Nanobody substitutions against a thioredoxin-like protein

The surface this nanobody covers is made of a short strand, neighbouring helices and the loops beside them, where exposed methionine and phenylalanine side chains lie among arginines and acidic residues. It belongs to the target, a thioredoxin-like protein from Campylobacterota. All structures and outcomes here are computed predictions, and none has been checked by experiment.

The target sequence is: MSLEELQNTIRVEIGVLLYFSGENCNVCHALRPKFKELFDKEFPKLKQIYLDAHENPEISAHYQVFSVPTMIVFMDGREFIREGRLVSMHQLSQKVSRPYIMMTE

The starting nanobody is: DVQLVESGGGLVQAGGSLRLSCAASGFTFSRDYIYWGRQAPGKGREWVSGIASRGGNTAYASSVKGRFTISRDNAKNTLYLQMNNLKPEDTALYYCARLGNEGDPDDYWGQGTQVTVSS

Predicted complex (target, then binder):
């Protein structure tokens, strides 16, 4: 996926989860299935994109991803939430729910 | 110096129609999610309808779906709410608001325009 393709996806989708991982990142591997489960269940209309930060250096640089894991939620083309490895899944769910309900209800 | 100025409220009989407008300034209207809310006497604020920045995605509270239509004109920096088949329960102060985001987390809203539906 190119940066241009990603930017177009973010612009046209109602919302996007962008998740950055690394190959030797145990926390990334542990969190990824939790994000997939949460978003599949509670936010099915949001597009989910999972990227390796090292394999996607142009994208990582553009979004200023300096560490992994990093997850970014875009709503209506705007960055809405950005979290790192210390994310609370419960708090993230609460924060995403408000704009999700407003934009998809 | 974000400003949202609502207009078009008034007194109308049940079953009637009104069209609300919201003039926006002080921000890039075409890039933001904008919504209508209302506050009935003695009650908290209720979300009514919202519209995506490009105008393609709209959403409605169940209480107004099928009766109200939200639209926007990005060239005029104006949001609209067409309200049909009005009921006394729709009586409220109607306000428009810009949804907060990562760079500016607080919602901004106007002073509102009063809608009163007589039975």
């Amino acid at each position: 996926m190119s940066l241009e393709e990603l930017q177009n996806t973010i612009r046209v989708e109602i919302g996007v989860l962008l998740y950055f991982s690394g190959e030797n990142c145990n926390v990334c591997h542990a969190l990824r299935p939790k994000f997939k489960e949460l978003f599949d269940k509670e936010f099915p209309k949001l597009k989910q994109i999972y990227l390796d930060a090292h394999e996607n250096p142009e994208i990582s640089a553009h979004y200023q991803v300096f560490s992994v894991p990093t997850m970014i939620v875009f709503m209506d083309g705007r960055e809405f939430i950005r979290e790192g490895r210390l994310v609370s899944m419960h708090q993230l769910s609460q924060k995403v729910s408000r704009p999700y309900i407003m934009m998809t209800e | 110096d974000v400003q949202l100025v609502e207009s078009g409220g008034g007194l109308v009989q049940a079953g009637g129609s009104l069209r609300l407008s919201c003039a926006a300034s002080g921000f890039t209207f075409s890039r933001d999610y904008i919504y209508w809310g209302r506050q009935a006497p003695g009650k908290g604020r209720e979300w009514v309808s919202g519209i995506a920045s490009r105008g393609g995605n709209t959403a409605y509270a169940s209480s107004v779906k099928g009766r109200f239509t939200i639209s926007r004109d990005n060239a005029k920096n104006t949001l609209y709410l067409q309200m049909n088949n009005l009921k006394p329960e729709d009586t409220a102060l109607y306000y428009c608001a810009r949804l907060g985001n990562e760079g500016d987390p607080d919602d901004y809203w106007g002073q509102g325009t009063q809608v009163t539906v007589s039975s």

Each step makes its substitutions in the binder, working from the best design so far, and is compared with that design.

1. Does p.Asp32Tyr, which replaces a CDR1 aspartate salt-bridged to target Arg78, compromise predicted binding? Yes, it does. The variant settles into no reliable position on the target, plausibly because a neutral ring cannot replace the charge pair in this setting. The starting design stays.

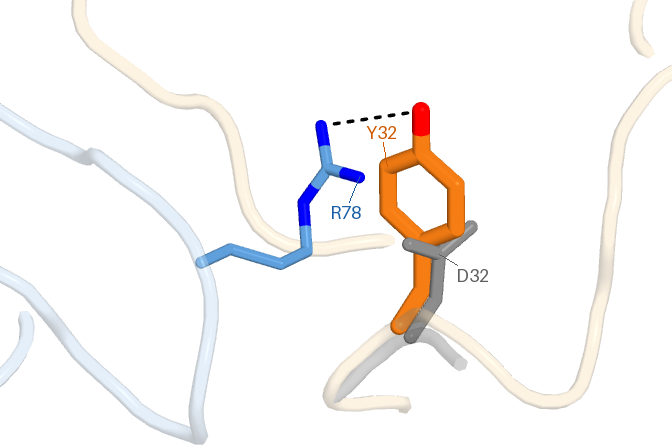
The p.Asp32Tyr site is shown with target Arg78, with the old side chain in gray, the new one in orange and the target in blue. Dashes in these pictures mark polar contacts in a single prediction; the text counts only contacts that most of the models share.

2. Binder Glu102 in CDR3 pairs its backbone with target Glu79 and rests against that residue and Phe80; would p.Glu102Ser be expected to raise or lower binding? Raise it, most likely. Serine keeps the pairing and packing and adds a hydrogen bond to the backbone of target Glu79. Removing a negative charge from beside another probably helps too. Ser102 is carried forward.

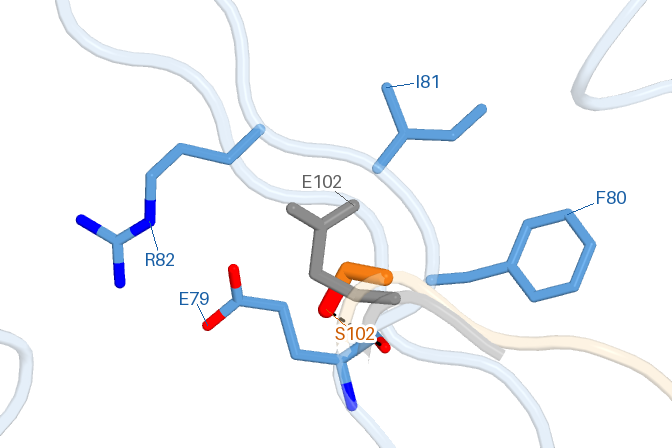
The p.Glu102Ser site is shown with target Glu79, Phe80, Ile81 and Arg82.

3. Does p.Leu99Tyr, at a CDR3 leucine lying against target Phe80 and Met102, give better affinity than the best design so far has? No, predicted affinity is far poorer. No dependable complex emerges, which suggests that the larger, polar-tipped ring does not fit this hydrophobic spot. The binder keeps Leu99.

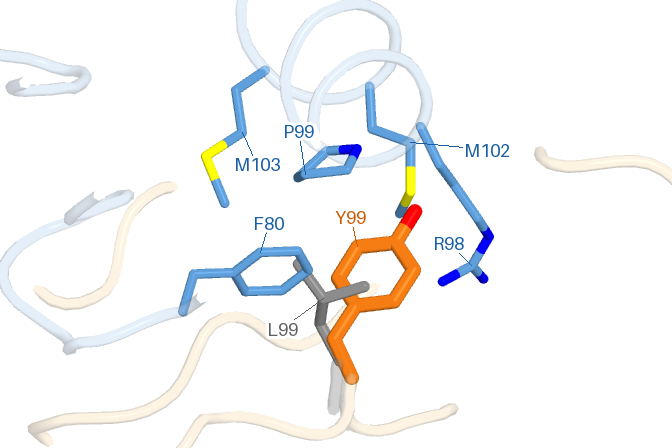
The p.Leu99Tyr variant is overlaid on the earlier pose, near target Phe80, Arg98, Pro99, Met102 and Met103.

4. Suppose p.Asp32Tyr/p.Asn57Arg is introduced, changing the aspartate paired with target Arg78 and a CDR2 asparagine touching target Ile14. What happens to binding? It is predicted to improve, and both substitutions are kept. Binder Tyr32 lies against target Arg78, while binder Arg57 keeps the Ile14 contact and reaches the backbone of target Val12 with a hydrogen bond. Elsewhere, binder Ala59 meets target Glu105 and binder Ser102 gains a hydrogen bond to target Glu79, while binder Arg31 loses its backbone bond to target Arg78 and binder Leu99 leaves target Phe80. Arginine's reach may be what helps, but Tyr32 alone is tested only before Ser102 arrives, so neither substitution can take sole credit.

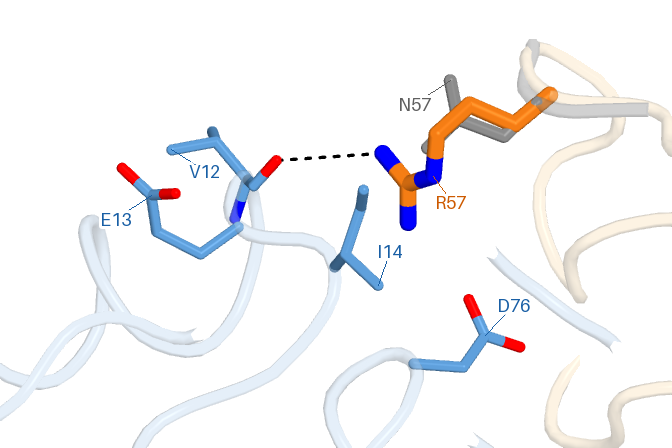
The p.Asn57Arg site is shown with target Val12, Glu13, Ile14 and Asp76.

5. Weaker or stronger: the binder with p.Tyr35Asp, at a CDR1 tyrosine that hydrogen-bonds to target Arg98 and presses on target Met102? Much weaker, by prediction, with no convincing bound arrangement. Although aspartate can pair with arginine, it is short and probably leaves the methionine facing a charge in place of a ring. Tyr35 stays.

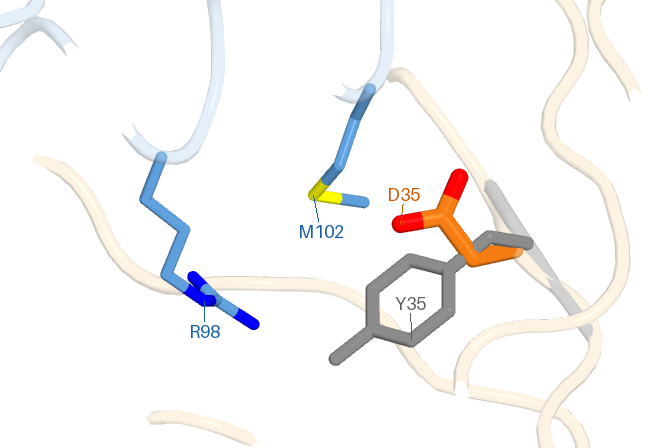
The p.Tyr35Asp variant is overlaid on the earlier pose, beside target Arg98 and Met102.

6. Does p.Arg31Asn, which removes a CDR1 positive charge close to target Arg78, compromise binding? No, it roughly matches the best design so far in predicted binding. The asparagine only grazes Arg78. Any repulsion relieved is presumably minor, and the binder retains Arg31.

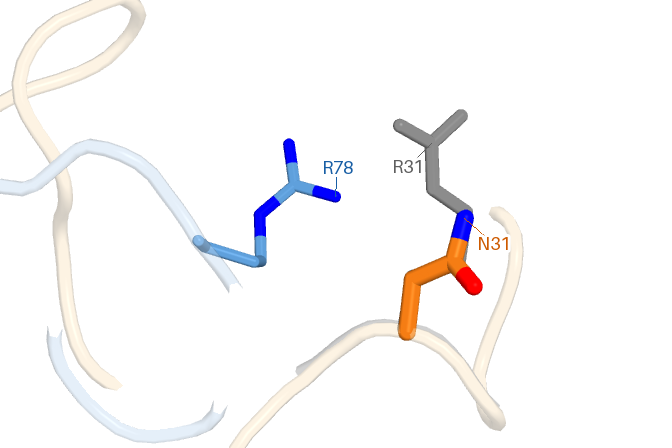
The p.Arg31Asn site is shown with target Arg78.

7. Binder Ser102 packs against target Glu79 and Phe80, pairs with their backbones and makes further hydrogen bonds to Glu79; would p.Ser102Glu be expected to raise or lower binding? Lower it, most likely by a wide margin. The model cannot place this variant with confidence. Returning an acid to the side of target Glu79 probably restores the repulsion, in agreement with step 2, so Ser102 remains.

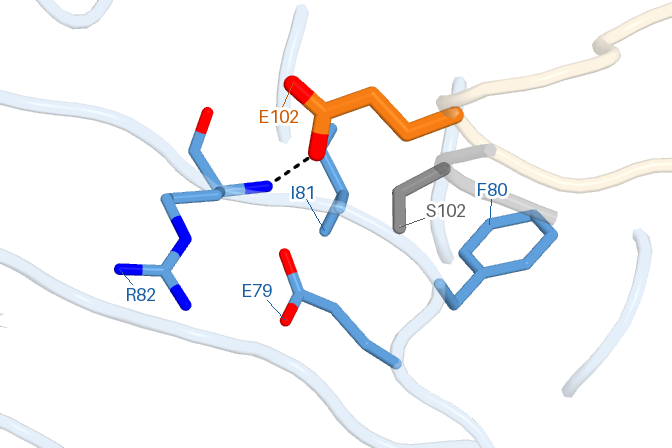
The p.Ser102Glu site is shown with target Glu79, Phe80, Ile81 and Arg82.

8. Does p.Ala52Gly/p.Ser102Thr, at a CDR2 alanine that just brushes target Asp76 and the serine bonded to target Glu79 and Phe80, give better affinity? No, modelled affinity is poorer. Glycine likewise makes little contact with Asp76. Threonine hydrogen-bonds to the target backbone from Glu79 to Ile81, but the backbone-to-backbone pairing with Phe80 is gone. Its branched side chain or glycine's flexibility could be responsible, and neither substitution is kept.

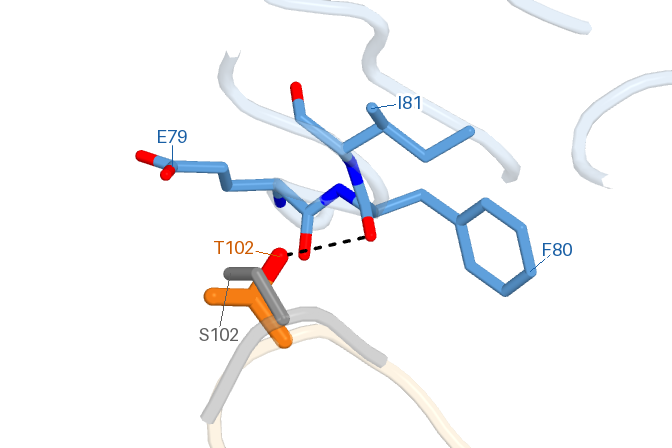
The p.Ser102Thr site is shown with target Glu79, Phe80 and Ile81.

9. Suppose p.Tyr35Asp/p.Ser102Ala replaces both the tyrosine on target Arg98 and Met102 and the serine on target Glu79 and Phe80. What happens to binding? It is predicted to weaken sharply, and no trustworthy pose results. Alanine lacks serine's hydroxyl, but Asp35 alone causes a large loss in step 5, so little can be inferred about Ala102. Both are dropped.

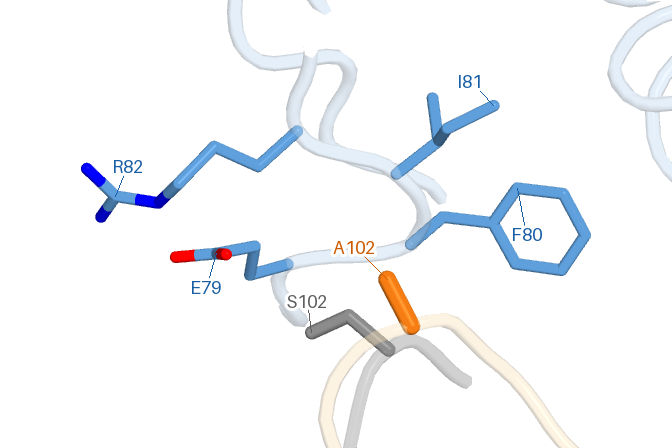
The p.Ser102Ala site is overlaid on the earlier pose, with target Glu79, Phe80, Ile81 and Arg82.

10. Weaker or stronger: the binder with p.Pro105Asp, at a CDR3 proline that has no lasting contact with the target? Stronger, as computed, and Asp105 is carried forward. The aspartate has no lasting contact either, but its neighbours shift. Binder Asn101 now rests on target Phe80, and binder Ser102 trades its hydrogen bonds with target Glu79 for bonding to the Phe80 backbone and packing on Ile81. Losing proline's rigid ring may let the loop sit differently along the strand.

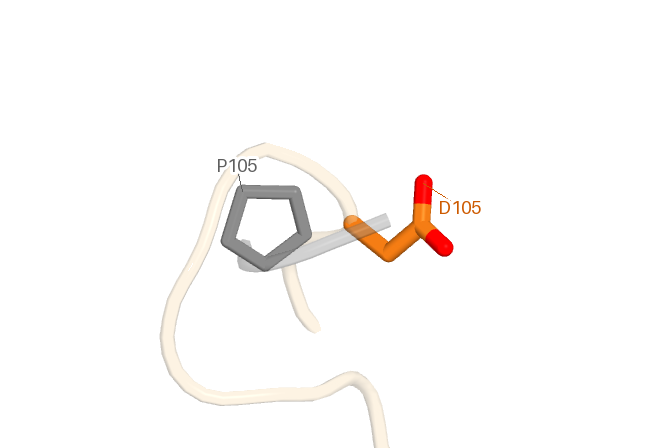
The p.Pro105Asp site is shown, with no target residue near enough to draw.

11. Does p.Tyr35Lys, replacing the ring that contacts target Arg98 and Met102, compromise predicted binding? Yes, severely, leaving no well-defined complex. Lysine would bring a positive charge near the arginine and offer the methionine no flat face. Since both charges fare badly here, the missing ring is a plausible common cause. Tyr35 is retained.

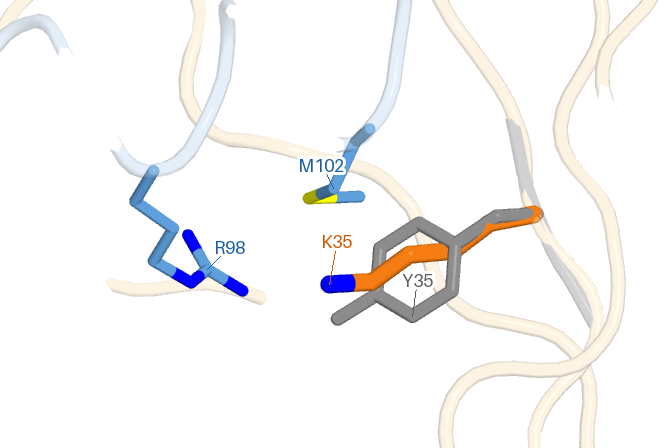
The p.Tyr35Lys variant is overlaid on the earlier pose, beside target Arg98 and Met102.

12. Binder Leu99 now leans on target Met102; would p.Leu99Pro be expected to raise or lower binding? Lower it greatly, most likely. The variant finds no reliable docking position. Proline probably gives up the leucine's hydrophobic reach and may distort the base of CDR3. Leu99 stays.

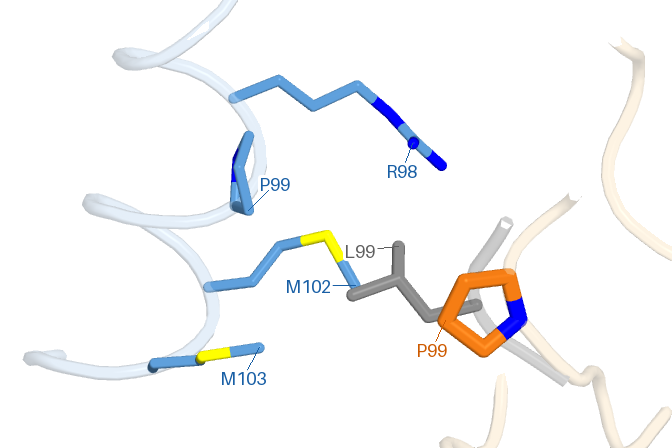
The p.Leu99Pro variant is overlaid on the earlier pose, near target Arg98, Pro99, Met102 and Met103.

13. Does p.Arg54Tyr, at a CDR2 arginine pressed against the similarly charged target Arg11, give better affinity? Yes, predicted affinity is better. Tyrosine lies across target Arg11 and Val12, and binder Ala59 picks up contact with target Met103. A neutral ring likely offers packing without the repulsion. Tyr54 is carried forward.

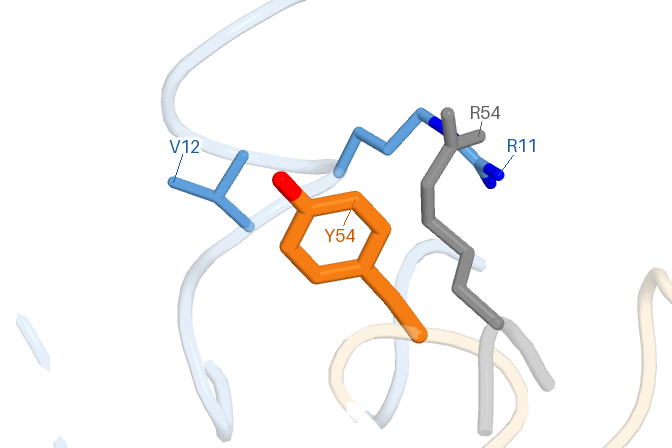
The p.Arg54Tyr site is shown with target Arg11 and Val12.

14. Suppose p.Tyr32Asp/p.Arg57Ile replaces the tyrosine that now both packs and hydrogen-bonds with target Arg78, and the arginine that touches target Ile14 and bonds to the Val12 backbone. What happens to binding? It is expected to weaken greatly, and the bound position becomes uncertain. Isoleucine's side chain cannot donate a hydrogen bond, and aspartate lacks the ring, but their shares in the loss cannot be separated. Neither is adopted.

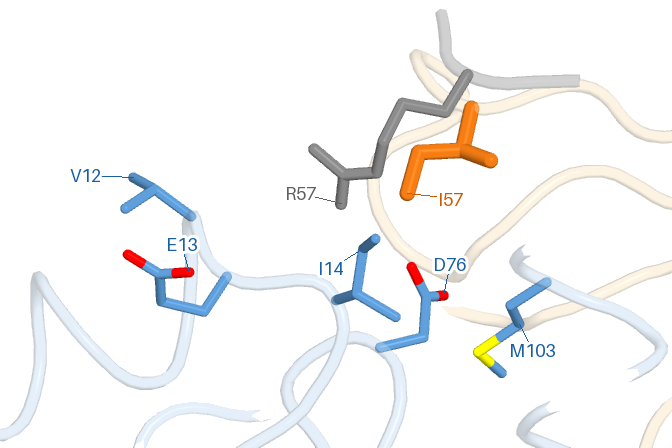
The p.Arg57Ile site is overlaid on the earlier pose, with target Val12, Glu13, Ile14, Asp76 and Met103.

15. Weaker or stronger: the binder with p.Tyr35Phe, at the tyrosine that hydrogen-bonds to target Arg98 and covers target Met102? Neither; predicted binding is about the same. Phenylalanine keeps the methionine contact without the hydrogen bond, which suggests that the ring matters much more than the hydroxyl. The best design so far keeps Tyr35.

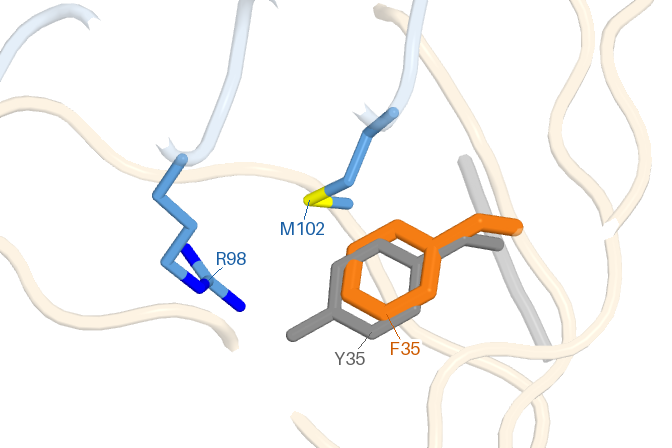
The p.Tyr35Phe site is shown with target Arg98 and Met102.

16. Does p.Asn101Ile, at the CDR3 asparagine resting on target Phe80, compromise predicted binding? Yes, heavily. Isoleucine only skims target Arg78, Glu79 and Phe80, and binder Ser102 loses its backbone pairing with Phe80 and its packing on Phe80 and Ile81. Binder Gly103 takes over that pairing, binder Asp104 forms a salt bridge with target Lys95, and binder Ser53 bonds to the backbone of target Asp76. The loop appears to slip along the strand, and the new contacts seem not to make up for it. Asn101 stays.

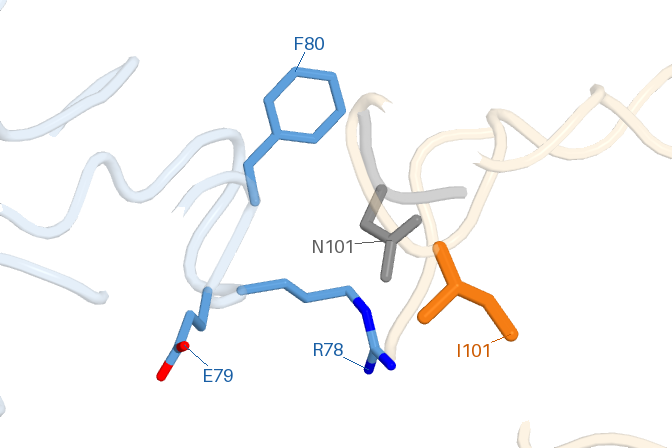
The p.Asn101Ile site is shown with target Arg78, Glu79 and Phe80.

The best design overall is the one from step 13, carrying p.Asp32Tyr/p.Arg54Tyr/p.Asn57Arg/p.Glu102Ser/p.Pro105Asp. It is predicted to bind far better than the start, and its interface is modelled with confidence.

Its sequence is: DVQLVESGGGLVQAGGSLRLSCAASGFTFSRYYIYWGRQAPGKGREWVSGIASYGGRTAYASSVKGRFTISRDNAKNTLYLQMNNLKPEDTALYYCARLGNSGDDDDYWGQGTQVTVSS

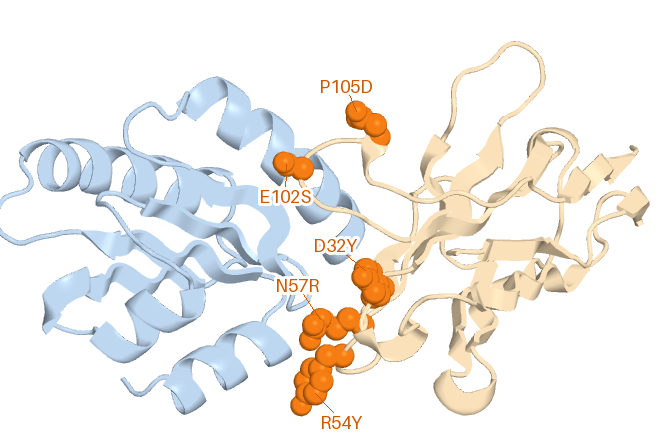
The whole final complex is shown with the target in pale blue, the binder in pale orange and the side chains that differ from the start as orange spheres.

On this target, the predictions favor a binder that surrounds target Met102 with aromatic rings, here binder Tyr33, Tyr35 and Trp47, and meets target Arg98 with acids, here binder Asp104 and Asp107. Binder position 35 accepts tyrosine or phenylalanine. Position 99 does better with leucine than with tyrosine or proline, although it is not among the final design's steady contacts.

Along the target strand, the predictions favor a small, neutral serine at binder position 102, pairing its backbone with target Phe80, with asparagine at binder position 101 and aspartate in preference to proline at 105. Toward target Arg11, Val12 and Ile14, they favor a neutral ring at binder position 54, and binder Arg57 in combination with Tyr32, which lies on target Arg78. Binder Ser53 hydrogen-bonds to target Asp76, though no step varies it. The choices the predictions count against are a charge at binder position 35, isoleucine at 101, glutamate at 102 beside target Glu79, and arginine at 54 against target Arg11.